# Designing a nanobody against an Acinetobacter DUF1330 protein

The target is a DUF1330 domain-containing protein from Acinetobacter.

Target sequence: MSAYIILIRKELKNKDEMKTYTTLARQASQGFNAEPIVFYGQSIALENIESDGVAIIKFSSMQEAQDWYRSDAYQQAKKHRDLAGEYIVILTEGLS

Starting nanobody, numbered sequentially along the chain: EVQLVESGGGLVQAGGSLRLSCAASGFTFIPEYMDWYRQAPGKQRVVVASIASHGTTAYSNSVKGRFTISRDNAKNTVYLQMNSLKPEDTAVYYCAAANGDRYFIEDALYWGQGTQVTVSS

This is the structural model for those sequences.
């Protein structure tokens, strides 16, 4: 079963920290089947949330997505994402 | 027109060093992200080093401690200093560049034509 990490960015607060996160996160994704299928294109908050962007990353399984998220490399990158902005992040299973 | 031109490849004995250069032209602004990739024979192209315009670097585990990426924003040039070379480092090395949201979309990167590095034992 495929899995999806959904990142809803509520507010970008620090562009330099976002750039640091982006650089480190790109490298942290090597070795995983992480496929960006939505990546900060036009998005419209229709109900009950403010957001300036959405990313959706497809993984081959819930386990692979969890291994990626819990990896030392990604967790180091995440420290910069925490400084860069406010996010809601959900991991969910797909239909196939 | 955006162009990336790699140079500095060649044949070197194991334990030796090489310095690769990638000159970028045709960008309106300096690229926010620049990478070195490599593609060994029969293998997929993989990123080995990355540098952002504000100076953050990242490396694959296979090259960390041996390779150093740097950039000269005034010359729009990125470098890869490769030390302690091993036969496993033999590959075509490619420079890649992107701004903003394009960085995570491999098809949207700007690519150089590559430079061959061969490490003999």
């Amino acid at each position: 079963m495929s899995a999806y990490i959904i990142l809803i960015r509520k507010e970008l607060k620090n562009k330099d920290e976002m750039k640091t996160y982006t650089t480190l996160a790109r490298q942290a994704s090597q070795g995983f089947n992480a496929e960006p299928i939505v990546f900060y294109g036009q998005s419209i908050a229709l109900e009950n949330i403010e957001s300036d962007g959405v990313a959706i990353i497809k993984f081959s399984s819930m386990q692979e997505a969890q291994d990626w998220y819990r990896s030392d490399a990604y967790q180091q990158a995440k420290k910069h994402r925490d400084l860069a902005g406010e996010y809601i992040v959900i991991l969910t299973e797909g239909l196939s | 027109e955006v162009q990336l031109v790699e140079s500095g490849g060649g044949l070197v004995q194991a334990g030796g060093s090489l310095r690769l250069s990638c000159a970028a032209s045709g960008f309106t602004f300096i690229p926010e992200y620049m990478d070195w990739y490599r593609q060994a024979p029969g293998k997929q192209r993989v990123v080995v080093a990355s540098i952002a315009s504000h100076g953050t670097t990242a490396y694959s585990n296979s090259v960390k401690g041996r390779f150093t990426i740097s950039r000269d924003n005034a010359k729009n040039t990125v470098y890869l200093q490769m030390n302690s070379l091993k036969p496993e480092d033999t590959a075509v090395y490619y420079c890649a560049a992107a701004n903003g949201d394009r960085y995570f979309i491999e098809d949207a990167l700007y690519w150089g034509q590559g430079t061959q590095v061969t490490v003999s034992s």

All structures and effects on binding described here are computed predictions, not laboratory measurements.

## CDR1 and CDR2

Problem: What does Y33E in CDR1 do?

Solution: The design ranks far lower than the parent sequence, the best design so far. The binder's Y33 rests against target K19 and T22, whereas with glutamate no reliable binding mode is predicted. An acid near a lysine looks attractive, but apparently cannot replace the ring's broad surface.

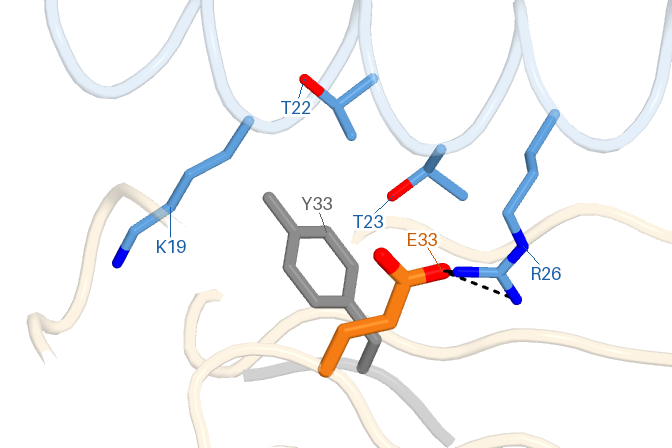
Y33E, with the old side chain in gray, the new one in orange, and target K19, T22, T23 and R26 in blue. In every panel, a dashed line is a polar contact in that particular model; the description keeps to bonds found in a majority of the models.

Problem: How does T56M in CDR2 fare?

Solution: It ranks far lower. Threonine hydrogen-bonds to target T20 and fits against T20 and T23, but the methionine design cannot be placed with confidence. Methionine lacks the hydroxyl and may be too long to sit so near the helix.

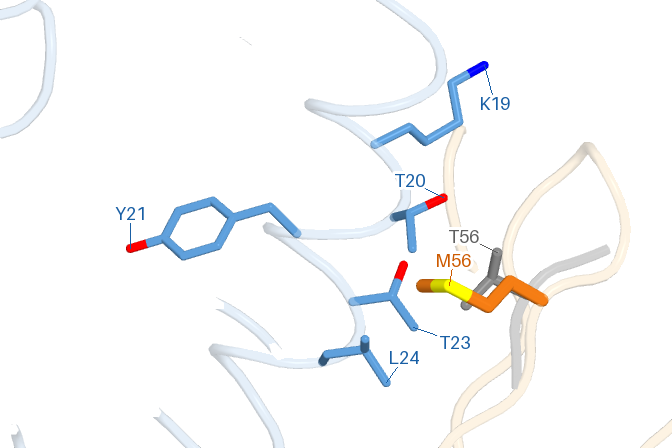
T56M, overlaid on the parent pose near target T20, T23 and L24.

## CDR3 and its neighboring loops

Problem: What follows from D101M in CDR3?

Solution: The design ranks lower. Aspartate contacts target Y40, and methionine reaches M18 and F39 as well. The binder's F104 and I105 also gain contacts with target I57 and P36, respectively. These additions do not explain the decline, though the position may prefer an acid.

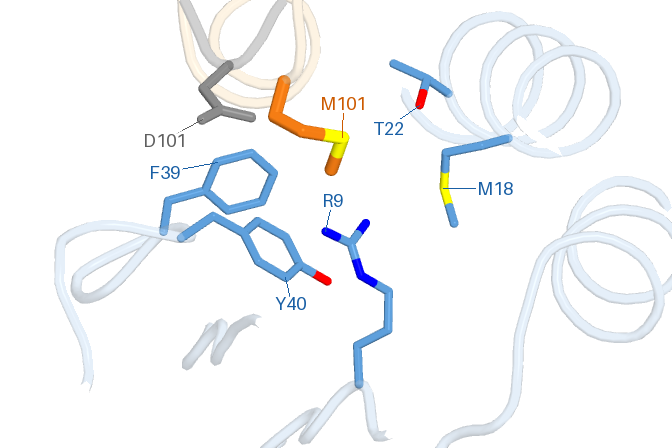
D101M beside target R9, M18, F39 and Y40.

Problem: Where does Y33I+D35N+Y59V, spanning CDR1 and CDR2, rank?

Solution: Far lower, with no dependable model of the complex. It removes the ring lying on target K19 and T22 and neutralizes the acid paired with target R26. Either could matter more than losing the binder's Y59, which only grazes target Q27, but their effects are not separated.

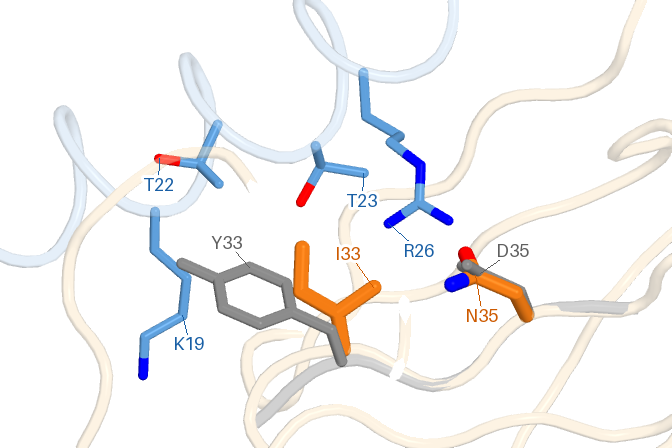
Y33I+D35N, overlaid on the parent pose near target K19, T22 and R26.

Problem: What happens with F104P in CDR3?

Solution: This design ranks higher and becomes the parent sequence. Phenylalanine touches target T22, A25, R26 and F39, while proline keeps only T22 and F39. The binder's Y103 loses its backbone hydrogen bond to target R26, but binder S50 now bonds to that arginine. Binder R102 also bonds to the backbone of target F39 and leans on Y40. Proline restricts the backbone, so it may favor a loop shape that serves its neighbors.

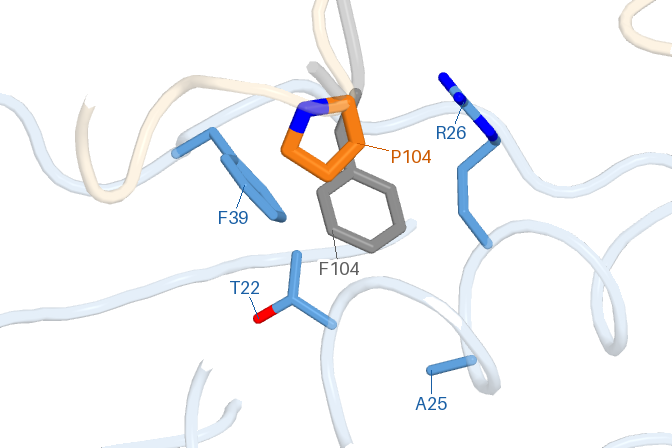
F104P among target T22, A25, R26 and F39.

Problem: How does E32K+S50P+T56I, in CDR1 and CDR2, compare?

Solution: It ranks far lower, and its placement becomes uncertain. The binder's E32 lies against target K19, where a second lysine could be repelled. The other replacements remove the hydroxyls that bond to target R26 and T20. Any of these could contribute.

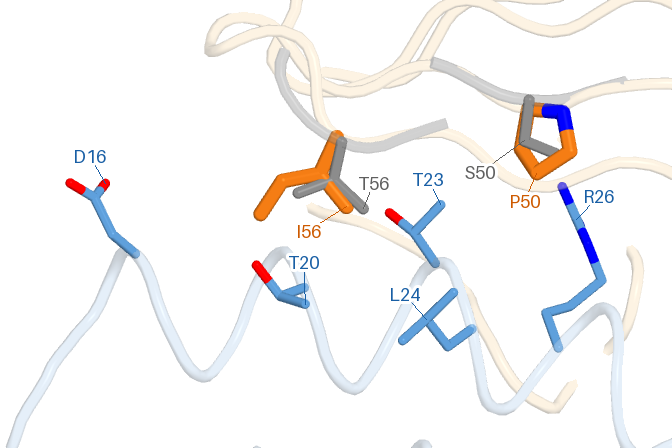
S50P+T56I, overlaid on the parent pose near target T20, T23 and R26.

Problem: What comes of Y33D+D101Y+P104Y, in CDR1 and CDR3?

Solution: A far lower rank, without a convincing predicted complex. In the parent sequence, Y33 covers target K19 and T22, D101 now forms a salt bridge with target R9 beside Y40, and P104 meets target T22 and F39. Giving up the ring, charge pair and loop constraint together probably removes too much support.

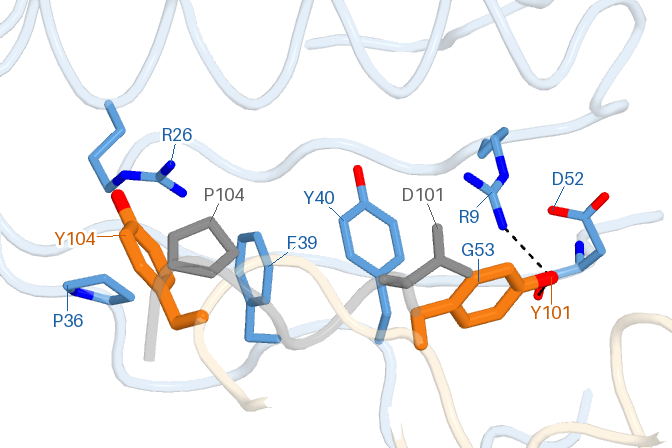
D101Y+P104Y with target R9, R26, F39 and Y40.

Problem: And R102D+P104F+I105F, all within CDR3?

Solution: That combination ranks lower. Aspartate loses the arginine's hydrogen bond to the backbone of target F39. The restored F104 meets target A25 and F39, and F105 adds target A34 and I57 to isoleucine's contacts with P36 and F39. Binder V47 leaves target R26. Undoing the helpful proline plausibly contributes, though it is not isolated here.

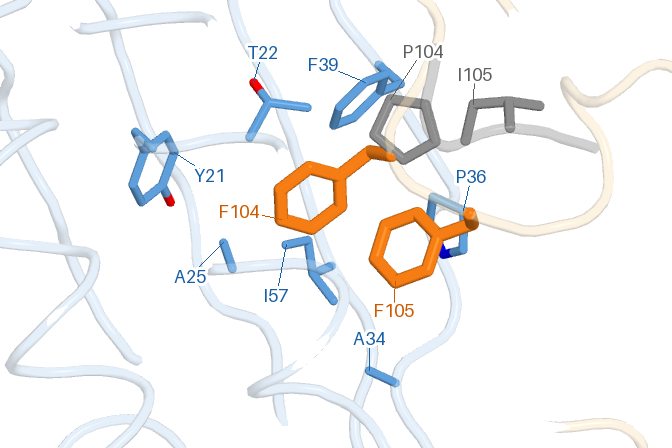
P104F+I105F among target A25, A34, P36, F39 and I57.

## The loops around target D16, K19 and T20

Problem: How does H54Y+T56H+R102I, in CDR2 and CDR3, turn out?

Solution: It ranks far lower and yields no trustworthy pose. The binder's H54 hydrogen-bonds to target T20 and the D16 backbone, its T56 to T20, and its R102 to the target's F39 backbone. Larger residues may crowd the helix, while isoleucine has no side-chain donor to replace arginine's.

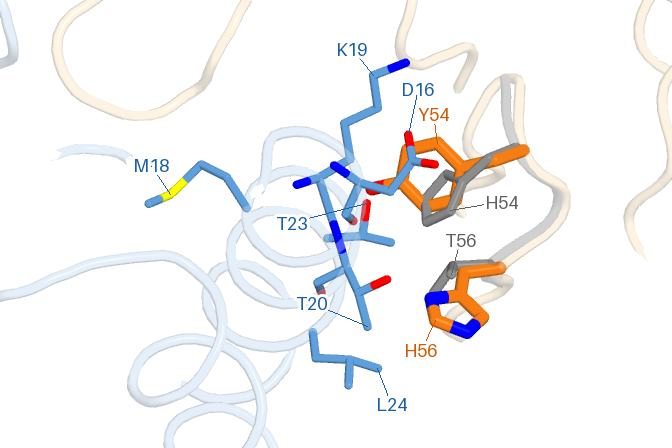
H54Y+T56H, overlaid on the parent pose near target D16, K19 and T20.

Problem: What about S53D+H54N+D101E, in the same loops?

Solution: The design ranks higher, and all three replacements carry forward. D53 turns serine's hydrogen bond with target K19 into a salt bridge. N54 keeps histidine's hydrogen bonds and adds one to the side chain of target D16, though it no longer lies on K19. E101 retains target R9 and Y40. Elsewhere, binder E32 regains a salt bridge with target K19, and binder S50 loses its bond to R26. Better polar matching may explain the gain, but no single replacement can claim it.

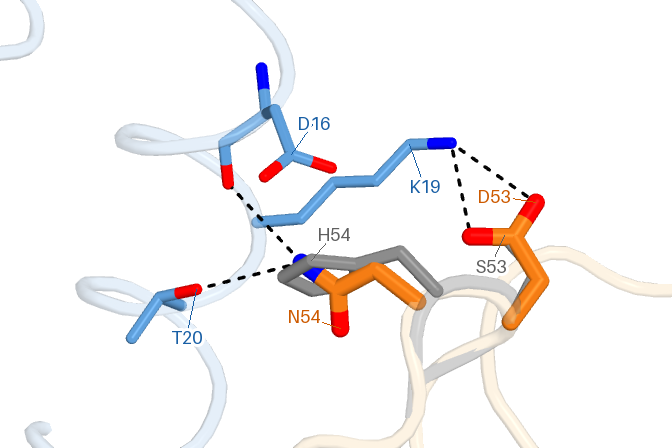
S53D+H54N beside target D16, K19 and T20.

Problem: Where does F29S+E32D+I105L, in CDR1 and CDR3, land?

Solution: It ranks higher and is the next parent sequence. Neither residue at binder position 29 consistently touches the target. D32 keeps the salt bridge with target K19, and leucine sits against target P36 and F39 as isoleucine does. These preserved contacts leave the improvement unexplained.

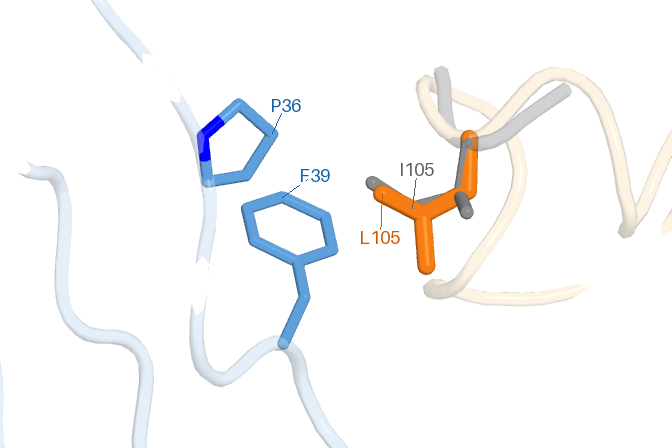
I105L beside target P36 and F39.

Problem: What is the effect of N54D+A58Y+R102F, in CDR2 and CDR3?

Solution: The rank is far lower, and the prediction settles on no clear arrangement. Aspartate puts a negative charge where asparagine hydrogen-bonds to target D16, inviting repulsion. Tyrosine may not fit alanine's space against target T23 and Q27, and phenylalanine cannot reproduce arginine's bond to the target's F39 backbone.

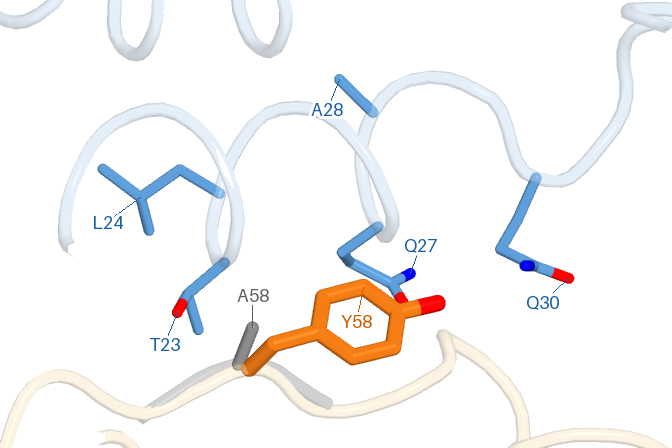
A58Y, overlaid on the parent pose near target T23, L24 and Q27.

## CDR2 and CDR3 along the target helix

Problem: How does S50Y+A58H+Y59K in CDR2 do?

Solution: It ranks lower. Where serine only brushes the target, Y50 lies against T23 and R26 and bonds to the Q27 backbone. H58 bonds to target Q27 but gives up alanine's T23 contact, and K59 loses the backbone hydrogen bond to Q27. Binder V47 leaves target R26, binder P104 leaves T22 and F39, and binder D53 approaches the like-charged target D16. The local gains seem to cost the wider fit.

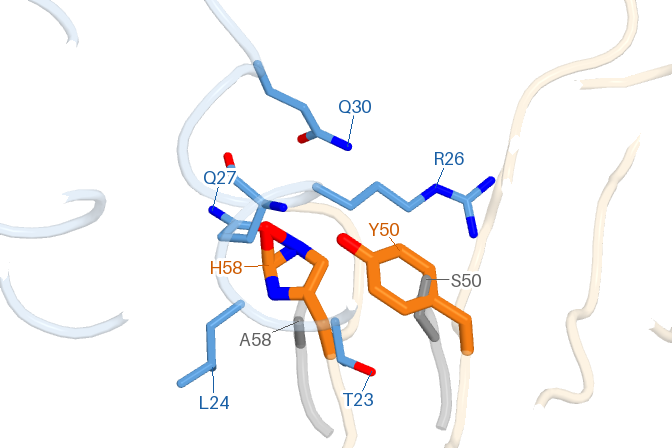
S50Y+A58H with target T23, R26 and Q27.

Problem: What does S50T+N54L+T57I, also in CDR2, bring?

Solution: A lower rank. Leucine still touches target D16 but loses asparagine's hydrogen bonds to D16 and T20, a likely cost. T50 meets target T23, while binder position 57 stays marginal. The binder's Y59 and N61 gain backbone bonds to target Q30, but its A58, Y103 and P104 each lose a helix contact, and its D53 nears the negative D16.

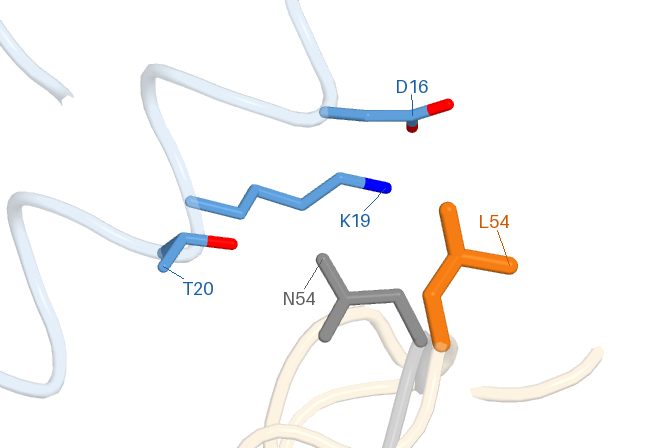
N54L beside target D16, K19 and T20.

Problem: What results from D53T+Y59R+Y103G, across CDR2 and CDR3?

Solution: The design ranks far lower. Threonine reduces the salt bridge with target K19 to a hydrogen bond, and R59 loses the backbone bond to target Q27. Glycine removes a ring that covers target T22 and R26, along with a hydrogen bond to R26. Binder Y37 and V47 also release R26, with V47 moving to target Q30, and binder P104 leaves F39. Uncovering R26 is probably part of the penalty.

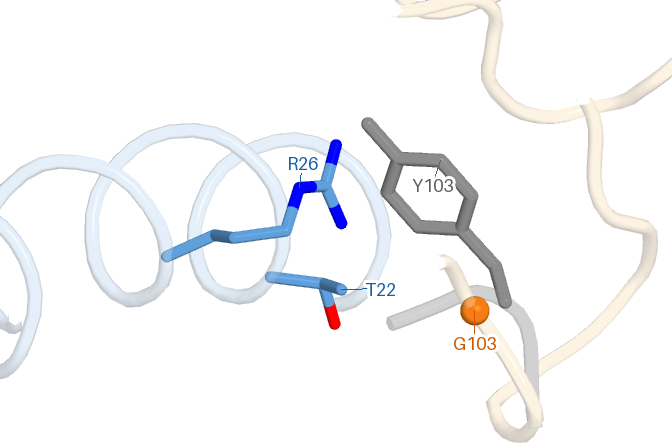
Y103G beside target T22 and R26.

Problem: How does T56W+Y103W+L105N, in CDR2 and CDR3, compare?

Solution: It ranks far lower than the parent sequence. W56 touches target T20, L24 and H80 but lacks threonine's bond to T20. W103 abandons target T22 and R26 for S29, P36, F39 and I57, while polar N105 loses leucine's hold on P36 and F39. Binder R102 also loses its bond to F39, and binder V47 shifts from target R26 to Q27. The larger rings may be pushing the interface out of register.

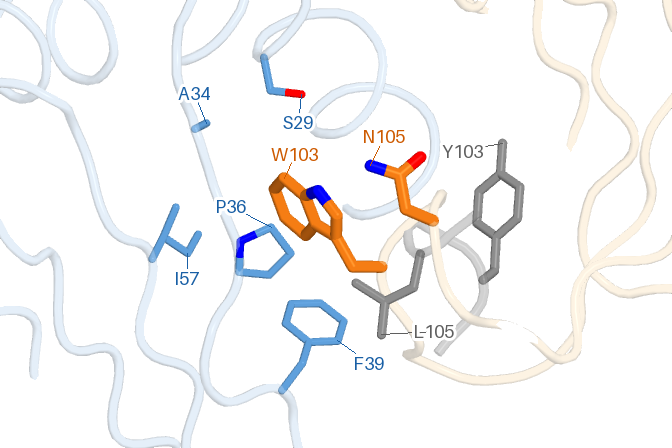
Y103W+L105N near target S29, P36, F39 and I57, with the parent binder overlaid on the new pose.

## The whole interface

The best design carries F29S+E32D+S53D+H54N+D101E+F104P+I105L. It ranks far higher than the start, and its interface is predicted with confidence.

Final sequence: EVQLVESGGGLVQAGGSLRLSCAASGFTSIPDYMDWYRQAPGKQRVVVASIADNGTTAYSNSVKGRFTISRDNAKNTVYLQMNSLKPEDTAVYYCAAANGERYPLEDALYWGQGTQVTVSS

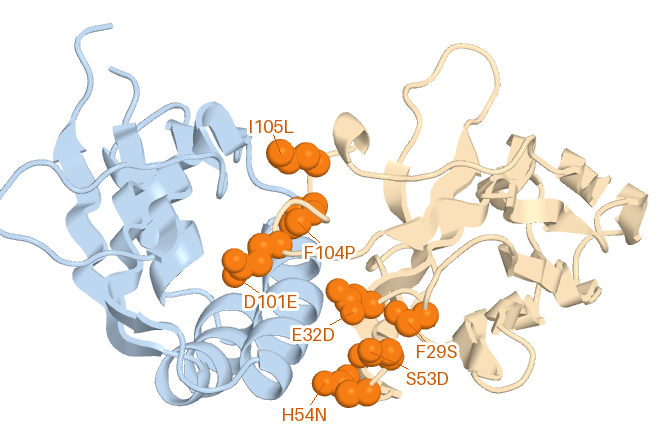
The final complex, with the target in pale blue, the binder in pale orange, and side chains that differ from the start as orange spheres.

The predictions favor acids facing the target's basic residues: binder positions 32 and 53 at K19, 35 at R26, and 101 at R9. Along the helix, they favor tyrosines at binder positions 33 and 103, with framework Y37 and V47 helping to surround target R26. Compact hydrogen-bonding residues, N54 and T56 in the binder, suit target D16 and T20, and small residues appear to suit binder positions 50 and 58.

In CDR3, the preferred pattern is arginine at 102 for the target's F39 backbone, proline at 104, and an aliphatic residue at 105 against target P36 and F39. Only positions 33, 56, 101 and 104 are tested alone, so the other preferences rest on combinations and modelled contacts.

The predictions disfavor stripping away the tyrosines at 33 and 103, adding bulk to CDR2 against the helix, and trading polar partners for hydrophobic surface. An acid at binder position 54 or a base at 32 risks repulsion, and extra contacts alone do not promise stronger predicted binding.